Engineer: The target is a bacterial pyridoxamine 5'-phosphate oxidase N-terminal domain-containing protein: MMLEEMKALAREKNSCVLATIVDSKPYCSLMAYVTNAACTEIYMVTHRKTQKFKNLAANPAVSLMIDTRDTSPRSEAKAMTVAGTYRKITDPAKEQAVRRKLLSAHPHLSEFMDQADAEIIQIEIKSFLLLNGLTRASFQDLPDTIS

The starting minibinder is: MDYYLDLMEIRSGGKRIYILLIRPEDDDDPYYAIVLVREGGRITITAHRVDDDDDDFSPDDPPLTEEELLEYAREFLDSLDFSFDDLFSFFRRR

In silico complex, binder last:
């Protein structure tokens, strides 16, 4: 599986399971997401009071699973996991652009994102792993291309 | 009952933590996460439910207890055609 195919899959889908961890204790939750055009970053929104955000503040290492569930049997299903690192967005112009992108893809998040405690999560993608069951996999590191 | 099985990895503090995500084919059923922590030659296994919403609240009536999740996880993993050694070798190869 070529890296560009994995990026295309990440751009095509819009939800994932985010895993965060502190002290070997994980927290997993379903998240809506979008990517940048280069598919080197993934964006989500949460609230600062949540356990996932507290975990990210203490440990920025994350994993995502992009759900490709369909009506086909397991042999046709694709799941892609993404290794990534949480990074805080410090540029207000970028934050506003990401908010617009999230709202465009996920209009139902409007009320969620309007809350004062809302926080944009930026994840720098480190690698993709595409699995078809546990016996077949394709793995691609992103090169030293930090956007 | 039919499931999709996905493997996630987090590297933290010199440890590798594997999360085996169990996604039921039925959209009405909740997801489960089996967390495997490898330290030296030992594997510690815990199990957790994946929440649908972004909150810190445990449901008052979760569908399974931690003990029940661990038993389910062991039975499910035993039903799959792989071993933990194969699983960890798979991740070391990448």
């Amino acid at each position: 599986m070529m890296l560009e195919e994995m990026k295309a899959l990440a751009r095509e889908k819009n939800s994932c399971v985010l895993a965060t961890i502190v002290d070997s204790k994980p927290y997993c939750s379903l998240m809506a997401y979008v990517t940048n055009a280069a598919c080197t970053e993934i964006y989500m929104v949460t609230h600062r009071k949540t356990q996932k955000f507290k975990n990210l503040a203490a440990n920025p290492a994350v994993s995502l699973m992009i759900d490709t569930r369909d009506t086909s049997p397991r042999s046709e299903a694709k799941a892609m996991t993404v290794a990534g690192t949480y990074r805080k967005i410090t540029d207000p112009a970028k934050e506003q652009a990401v908010r617009r992108k999230l709202l465009s893809a996920h209009p139902h998040l409007s009320e969620f994102m309007d809350q004062a405690d809302a926080e944009i999560i930026q994840i720098e993608i480190k690698s993709f792993l595409l699995l078809n069951g546990l016996t077949r996999a394709s793995f691609q590191d992103l090169p030293d291309t930090i956007s | 009952m039919d499931y999709y099985l996905d493997l996630m990895e987090i590297r933290s503090g010199g440890k590798r933590i594997y999360i085996l995500l169990i996604r039921p084919e039925d959209d009405d059923d909740p997801y489960y996460a089996i967390v495997l922590v490898r330290e030296g030659g030992r594997i510690t296994i815990t199990a957790h439910r994946v929440d649908d919403d972004d909150d810190d609240f445990s449901p008052d009536d979760p569908p399974l207890t931690e003990e029940e999740l661990l038993e389910y996880a062991r039975e499910f993993l035993d039903s799959l055609d792989f071993s933990f050694d194969d699983l960890f070798s798979f991740f070391r190869r990448r």

How does it sit?

Analyst: Its strands lie against the target's sheet around V17, I21, P26 and M65, and its last helix meets target L129 and L131. All structures and outcomes here are computed, not measured.

Engineer: Binder Y4 touches target R69, M8 lies on target S63, L64 and M65, and V35 on target P26. How would you categorise Y4D, M8Q and V35F together?

Analyst: Predicted affinity-reducing, with no reliable pose. Glutamine may be too polar there, or phenylalanine too bulky.

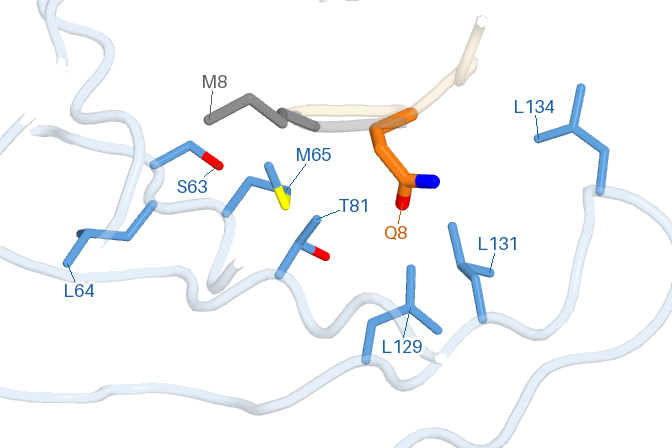
M8Q near target S63, L64 and M65, with old side chains gray, new ones orange and target residues blue. These views use one predicted model apiece and draw its polar contacts as dashes; the text goes by what most predictions agree on, which may be fewer bonds.

Engineer: H48 touches target P26, while F82 and, faintly, L80 touch target L134. Do H48L, L80G and F82W improve or worsen binding?

Analyst: Neither; they look neutral in the prediction. L48 adds target C28 while positions 80 and 82 lose contact, possibly cancelling out.

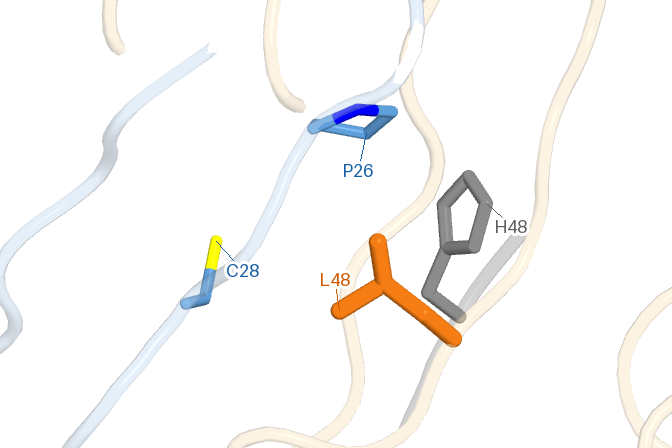
H48L beside target P26 and C28.

Engineer: L21 covers target V17 and M65, Y31 target V17 and L30, V50 target C28 and S29, and D56 target T50 and Q51. Claim: the L21F, Y31D, V50L, D56L variant and the running best bind about equally.

Analyst: False; predicted binding is worse, and placement uncertain. Crowding or a charge on this nonpolar patch could be responsible.

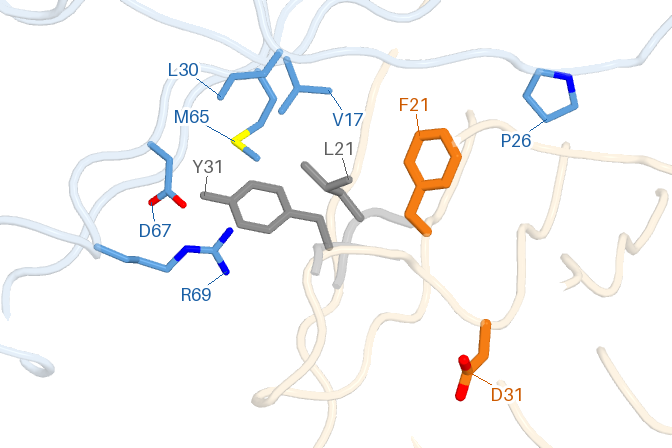
L21F and Y31D near target V17, L30 and M65.

Engineer: Back to M8, on target S63 through M65, and V35, on target P26. Where do M8E and V35F fall?

Analyst: Affinity-reducing, by prediction, again without a dependable pose. Burying glutamate would be costly, but V35F is equally suspect.

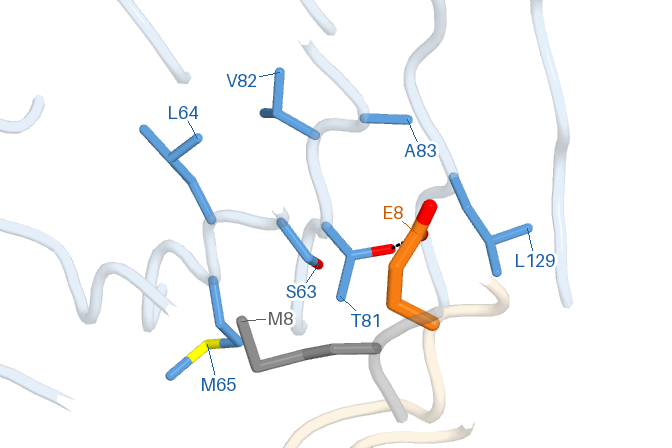
M8E near target S63, L64 and M65.

Engineer: R23 touches target M65 and pairs with target D67 near R69. S58 is free, and F90 meets target L131 and A137. Do R23Y, S58D and F90W help or hurt?

Analyst: They improve predicted binding and become the running best. The pose shifts: Y23 rests on target R69, W90 on target L131, and D58 stays free. Removing repulsion between the arginines may outweigh the lost salt bridge.

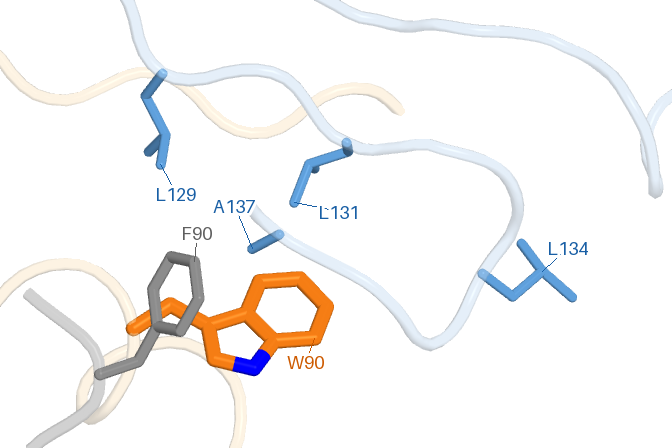
F90W among target L129, L131, L134 and A137.

Engineer: L5 and D56 now lack steady partners, R49 grazes target C28, and R94 touches target F139. True or false: L5R, R49A, D56M and R94Y leave binding about equal?

Analyst: False; the variant is predicted to bind worse. Y94 reaches target L129 and A137, but R5 approaches target R74, suggesting repulsion.

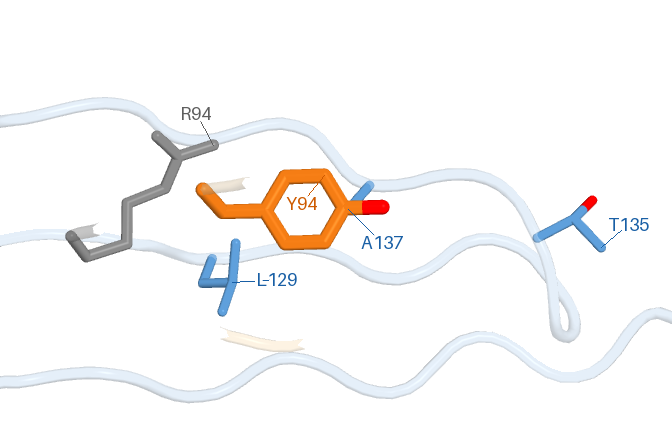
R94Y near target L129 and A137.

Engineer: M8 still lies on target S63 through M65, and V50 on target C28 through L30; L5 and F57 are free. Categorise L5M, M8R, V50R and F57D.

Analyst: Strongly affinity-reducing in the model, with no trustworthy arrangement. Two packing residues become charged, which probably disrupts their fit.

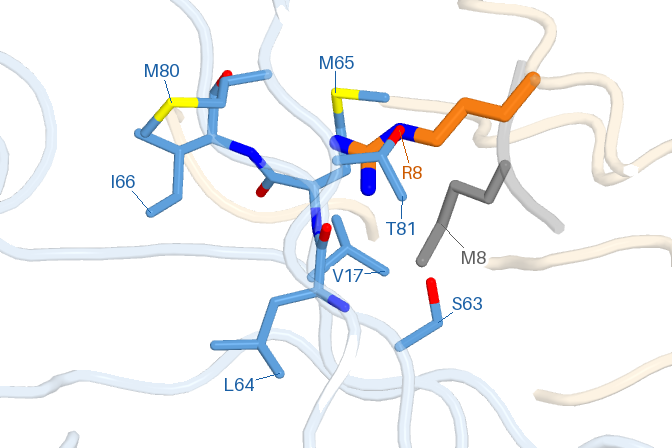
M8R near target S63, L64 and M65.

Engineer: Y4 touches target R69 and R74, and E9 makes a backbone hydrogen bond with target S63. S12 meets target I21, and K15 brushes target S24. Do Y4D, E9P, S12W and K15L improve or worsen binding?

Analyst: They improve it, as modelled, and all carry forward. In a shifted pose, D4 forms salt bridges with both arginines. P9 meets target L129, W12 covers target I21, N59 and A61, and L15 settles on target S24. Charge pairing and added nonpolar coverage plausibly both contribute. Y4D's earlier setback may have come from its companions.

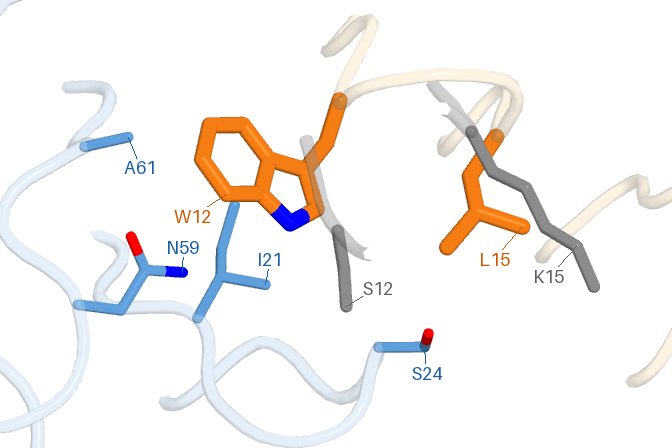
S12W and K15L beside target I21, S24, N59 and A61.

Engineer: Y3 is free, L21 covers target V17 and M65, A33 touches target C28, and S79 skims target L134. Claim: Y3T, L21F, A33L and S79P make little difference.

Analyst: False; predicted binding is far worse, and the pose unresolved. Larger side chains may crowd the sheets, and proline could disturb the binder's helix.

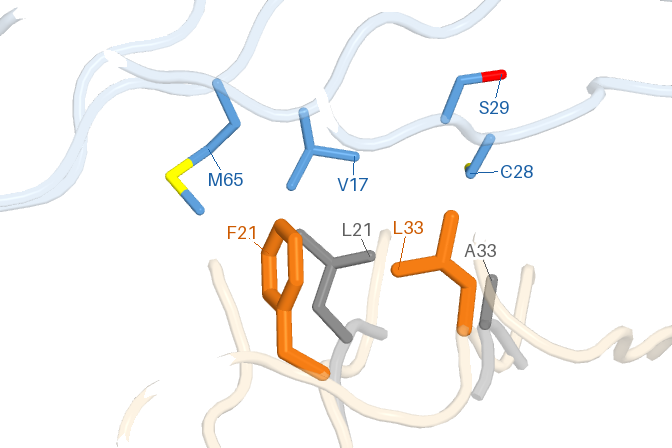
L21F and A33L near target V17, C28 and M65.

Engineer: W12 covers target I21, N59 and A61. Y23 hydrogen-bonds to target D67 and rests on R69; E75 and R94 are free. Which category fits W12V, Y23W, E75T and R94H?

Analyst: Sharply affinity-reducing, computationally, with no convincing pose. Valine offers less surface and tryptophan lacks tyrosine's hydroxyl; either could matter.

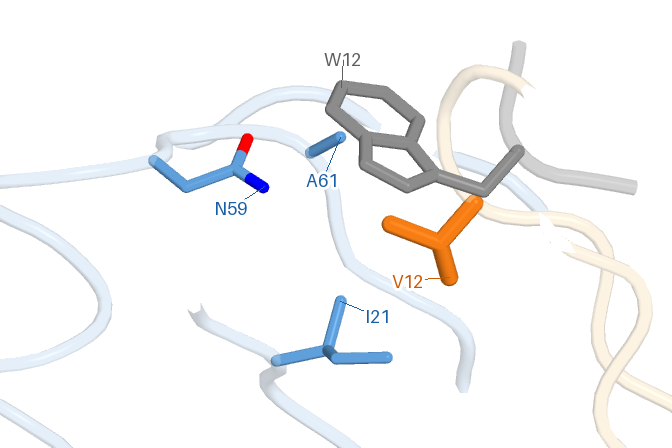
W12V near target I21, N59 and A61.

Engineer: I19 sits on target P26 and C28, L21 on target V17 and M65, and D81 on target T135. Better or worse with I19V, L21T and D81N?

Analyst: Predicted to be much worse, with placement unclear. Shrinking two central side chains may leave hydrophobic gaps.

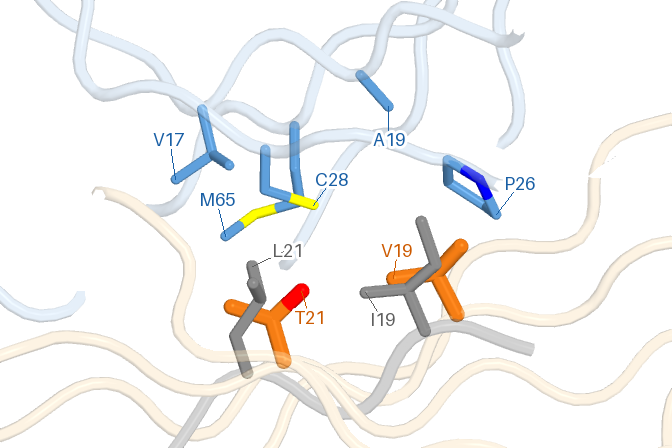
I19V and L21T near target V17, P26, C28 and M65.

Engineer: D52 grazes target L30, and R94 has no stable partner. True or false: the D52T, R94I variant matches the running best?

Analyst: False; expected binding is weaker. T52 gains packing on target L30 and I94 on target L129, but binder D6 loses its salt bridge to target R69, which may cost more.

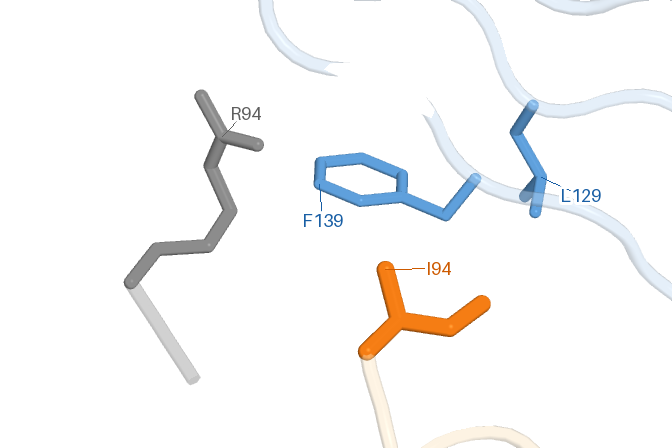
R94I near target L129 and F139.

Engineer: D4 pairs with target R69 and R74, I19 contacts target P26 and C28, and F57 brushes target Y27. Categorise D4W, I19M and F57G.

Analyst: Heavily affinity-reducing in the prediction. W4 lies against both arginines and M19 keeps the same partners, but the salt bridges from binder positions 4 and 6 disappear. Packing apparently cannot replace that charge pairing.

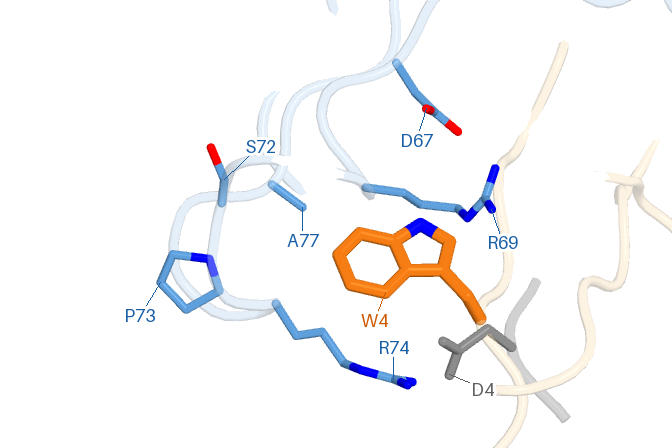
D4W beside target R69, R74 and A77.

Engineer: V35 touches target P26, and L80 has no steady contact. Do V35I and L80A help or hurt?

Analyst: They improve computed binding, giving a new running best. I35 stays on target P26 and A80 just reaches target L134. Isoleucine might fit more snugly, but the contacts hardly explain the gain.

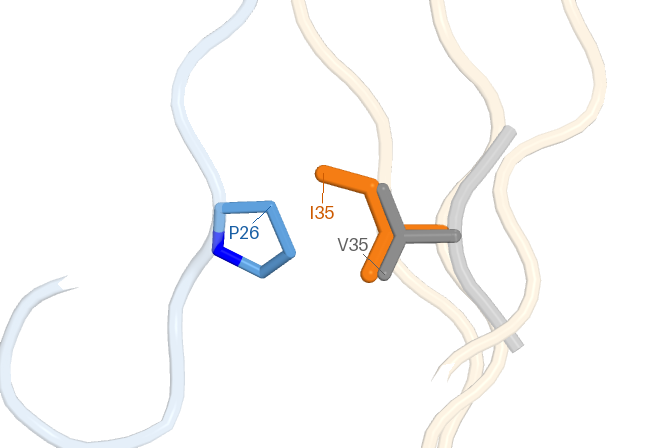
V35I beside target P26.

Engineer: I10 meets target I21 and S63, D54 is free, and F82 touches target T135. Claim: I10V, D54G and F82Y leave binding about equal.

Analyst: False; modelled binding is worse. Y82 moves to target L134, while V10 loses target I21, perhaps because it is too short.

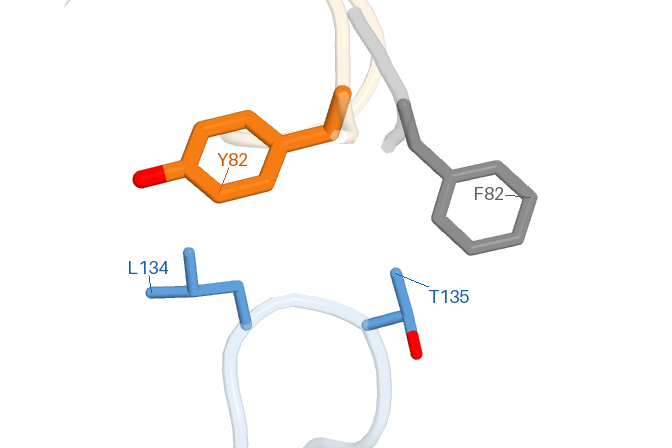
F82Y near target L134 and T135.

Engineer: H48 hydrogen-bonds to target C28, and D51 to target Y27, C28 and L30. D51 and D53 pair with target K52, and R94 touches target F139. How do H48Q, D51P, D53E and R94N rate?

Analyst: Predicted affinity-neutral, so the running best stays. Q48 and P51 keep hydrogen bonds to the backbone of target C28 and L30 respectively. E53 adds others along target L30 and A32, possibly offsetting the lost salt bridges to target K52.

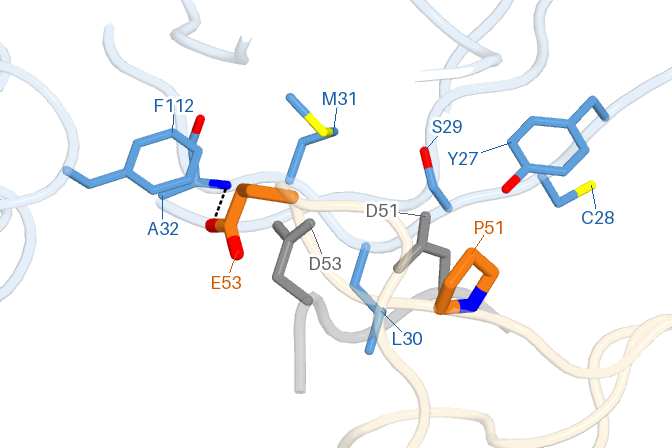
D53E and D51P along target Y27 through A32 and F112.

Engineer: L21 covers target V17 and M65, A33 target C28, and V50 target C28 through L30; F57 skims target Y27. Do L21W, A33N, V50N and F57L improve or worsen binding?

Analyst: They worsen predicted binding greatly, leaving no credible pose. Extra bulk and polar amides probably suit this close packing poorly.

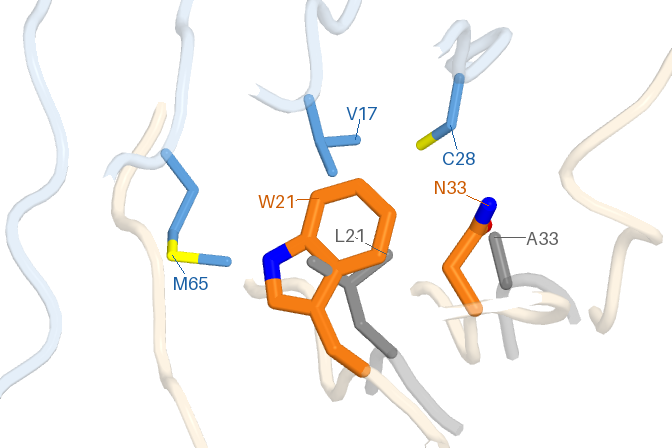
L21W and A33N near target V17, C28 and M65.

Engineer: Which design is best overall?

Analyst: The one combining Y4D, E9P, S12W, K15L, R23Y, V35I, S58D, L80A and F90W. It has a confidently modelled interface and is predicted to bind far better than the start: MDYDLDLMPIRWGGLRIYILLIYPEDDDDPYYAIILVREGGRITITAHRVDDDDDDFDPDDPPLTEEELLEYAREFLDSADFSFDDLFSWFRRR

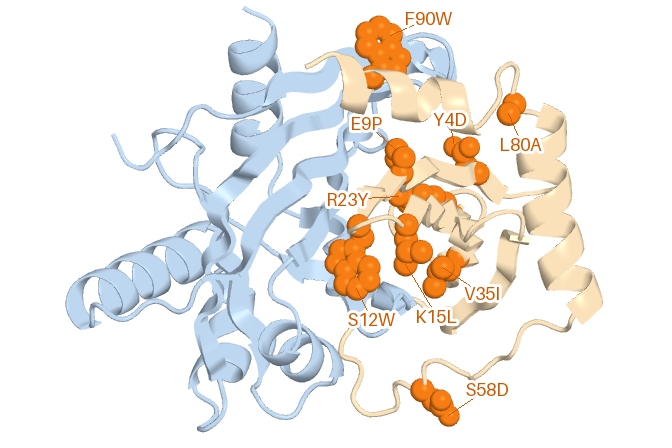
The final complex, with the target pale blue, the binder pale orange and changed side chains as orange spheres.

Engineer: What does this target want from a binder?

Analyst: The predictions favor a closely fitted nonpolar center: binder M8 and L21 on target M65, I19, A33, I35 and V50 along target P26 through L30, and I10 and W12 over target I21. Near target R69 and R74, they favor acidic D4 and D6, with neutral Y23 beside target D67. The loop at binder positions 51 to 53 appears adaptable when backbone hydrogen bonds remain.

They argue against positive charge near those arginines, polar or charged replacements at binder positions 8 and 50, and resizing L21. Since mutations always came in groups, these individual preferences remain inferences.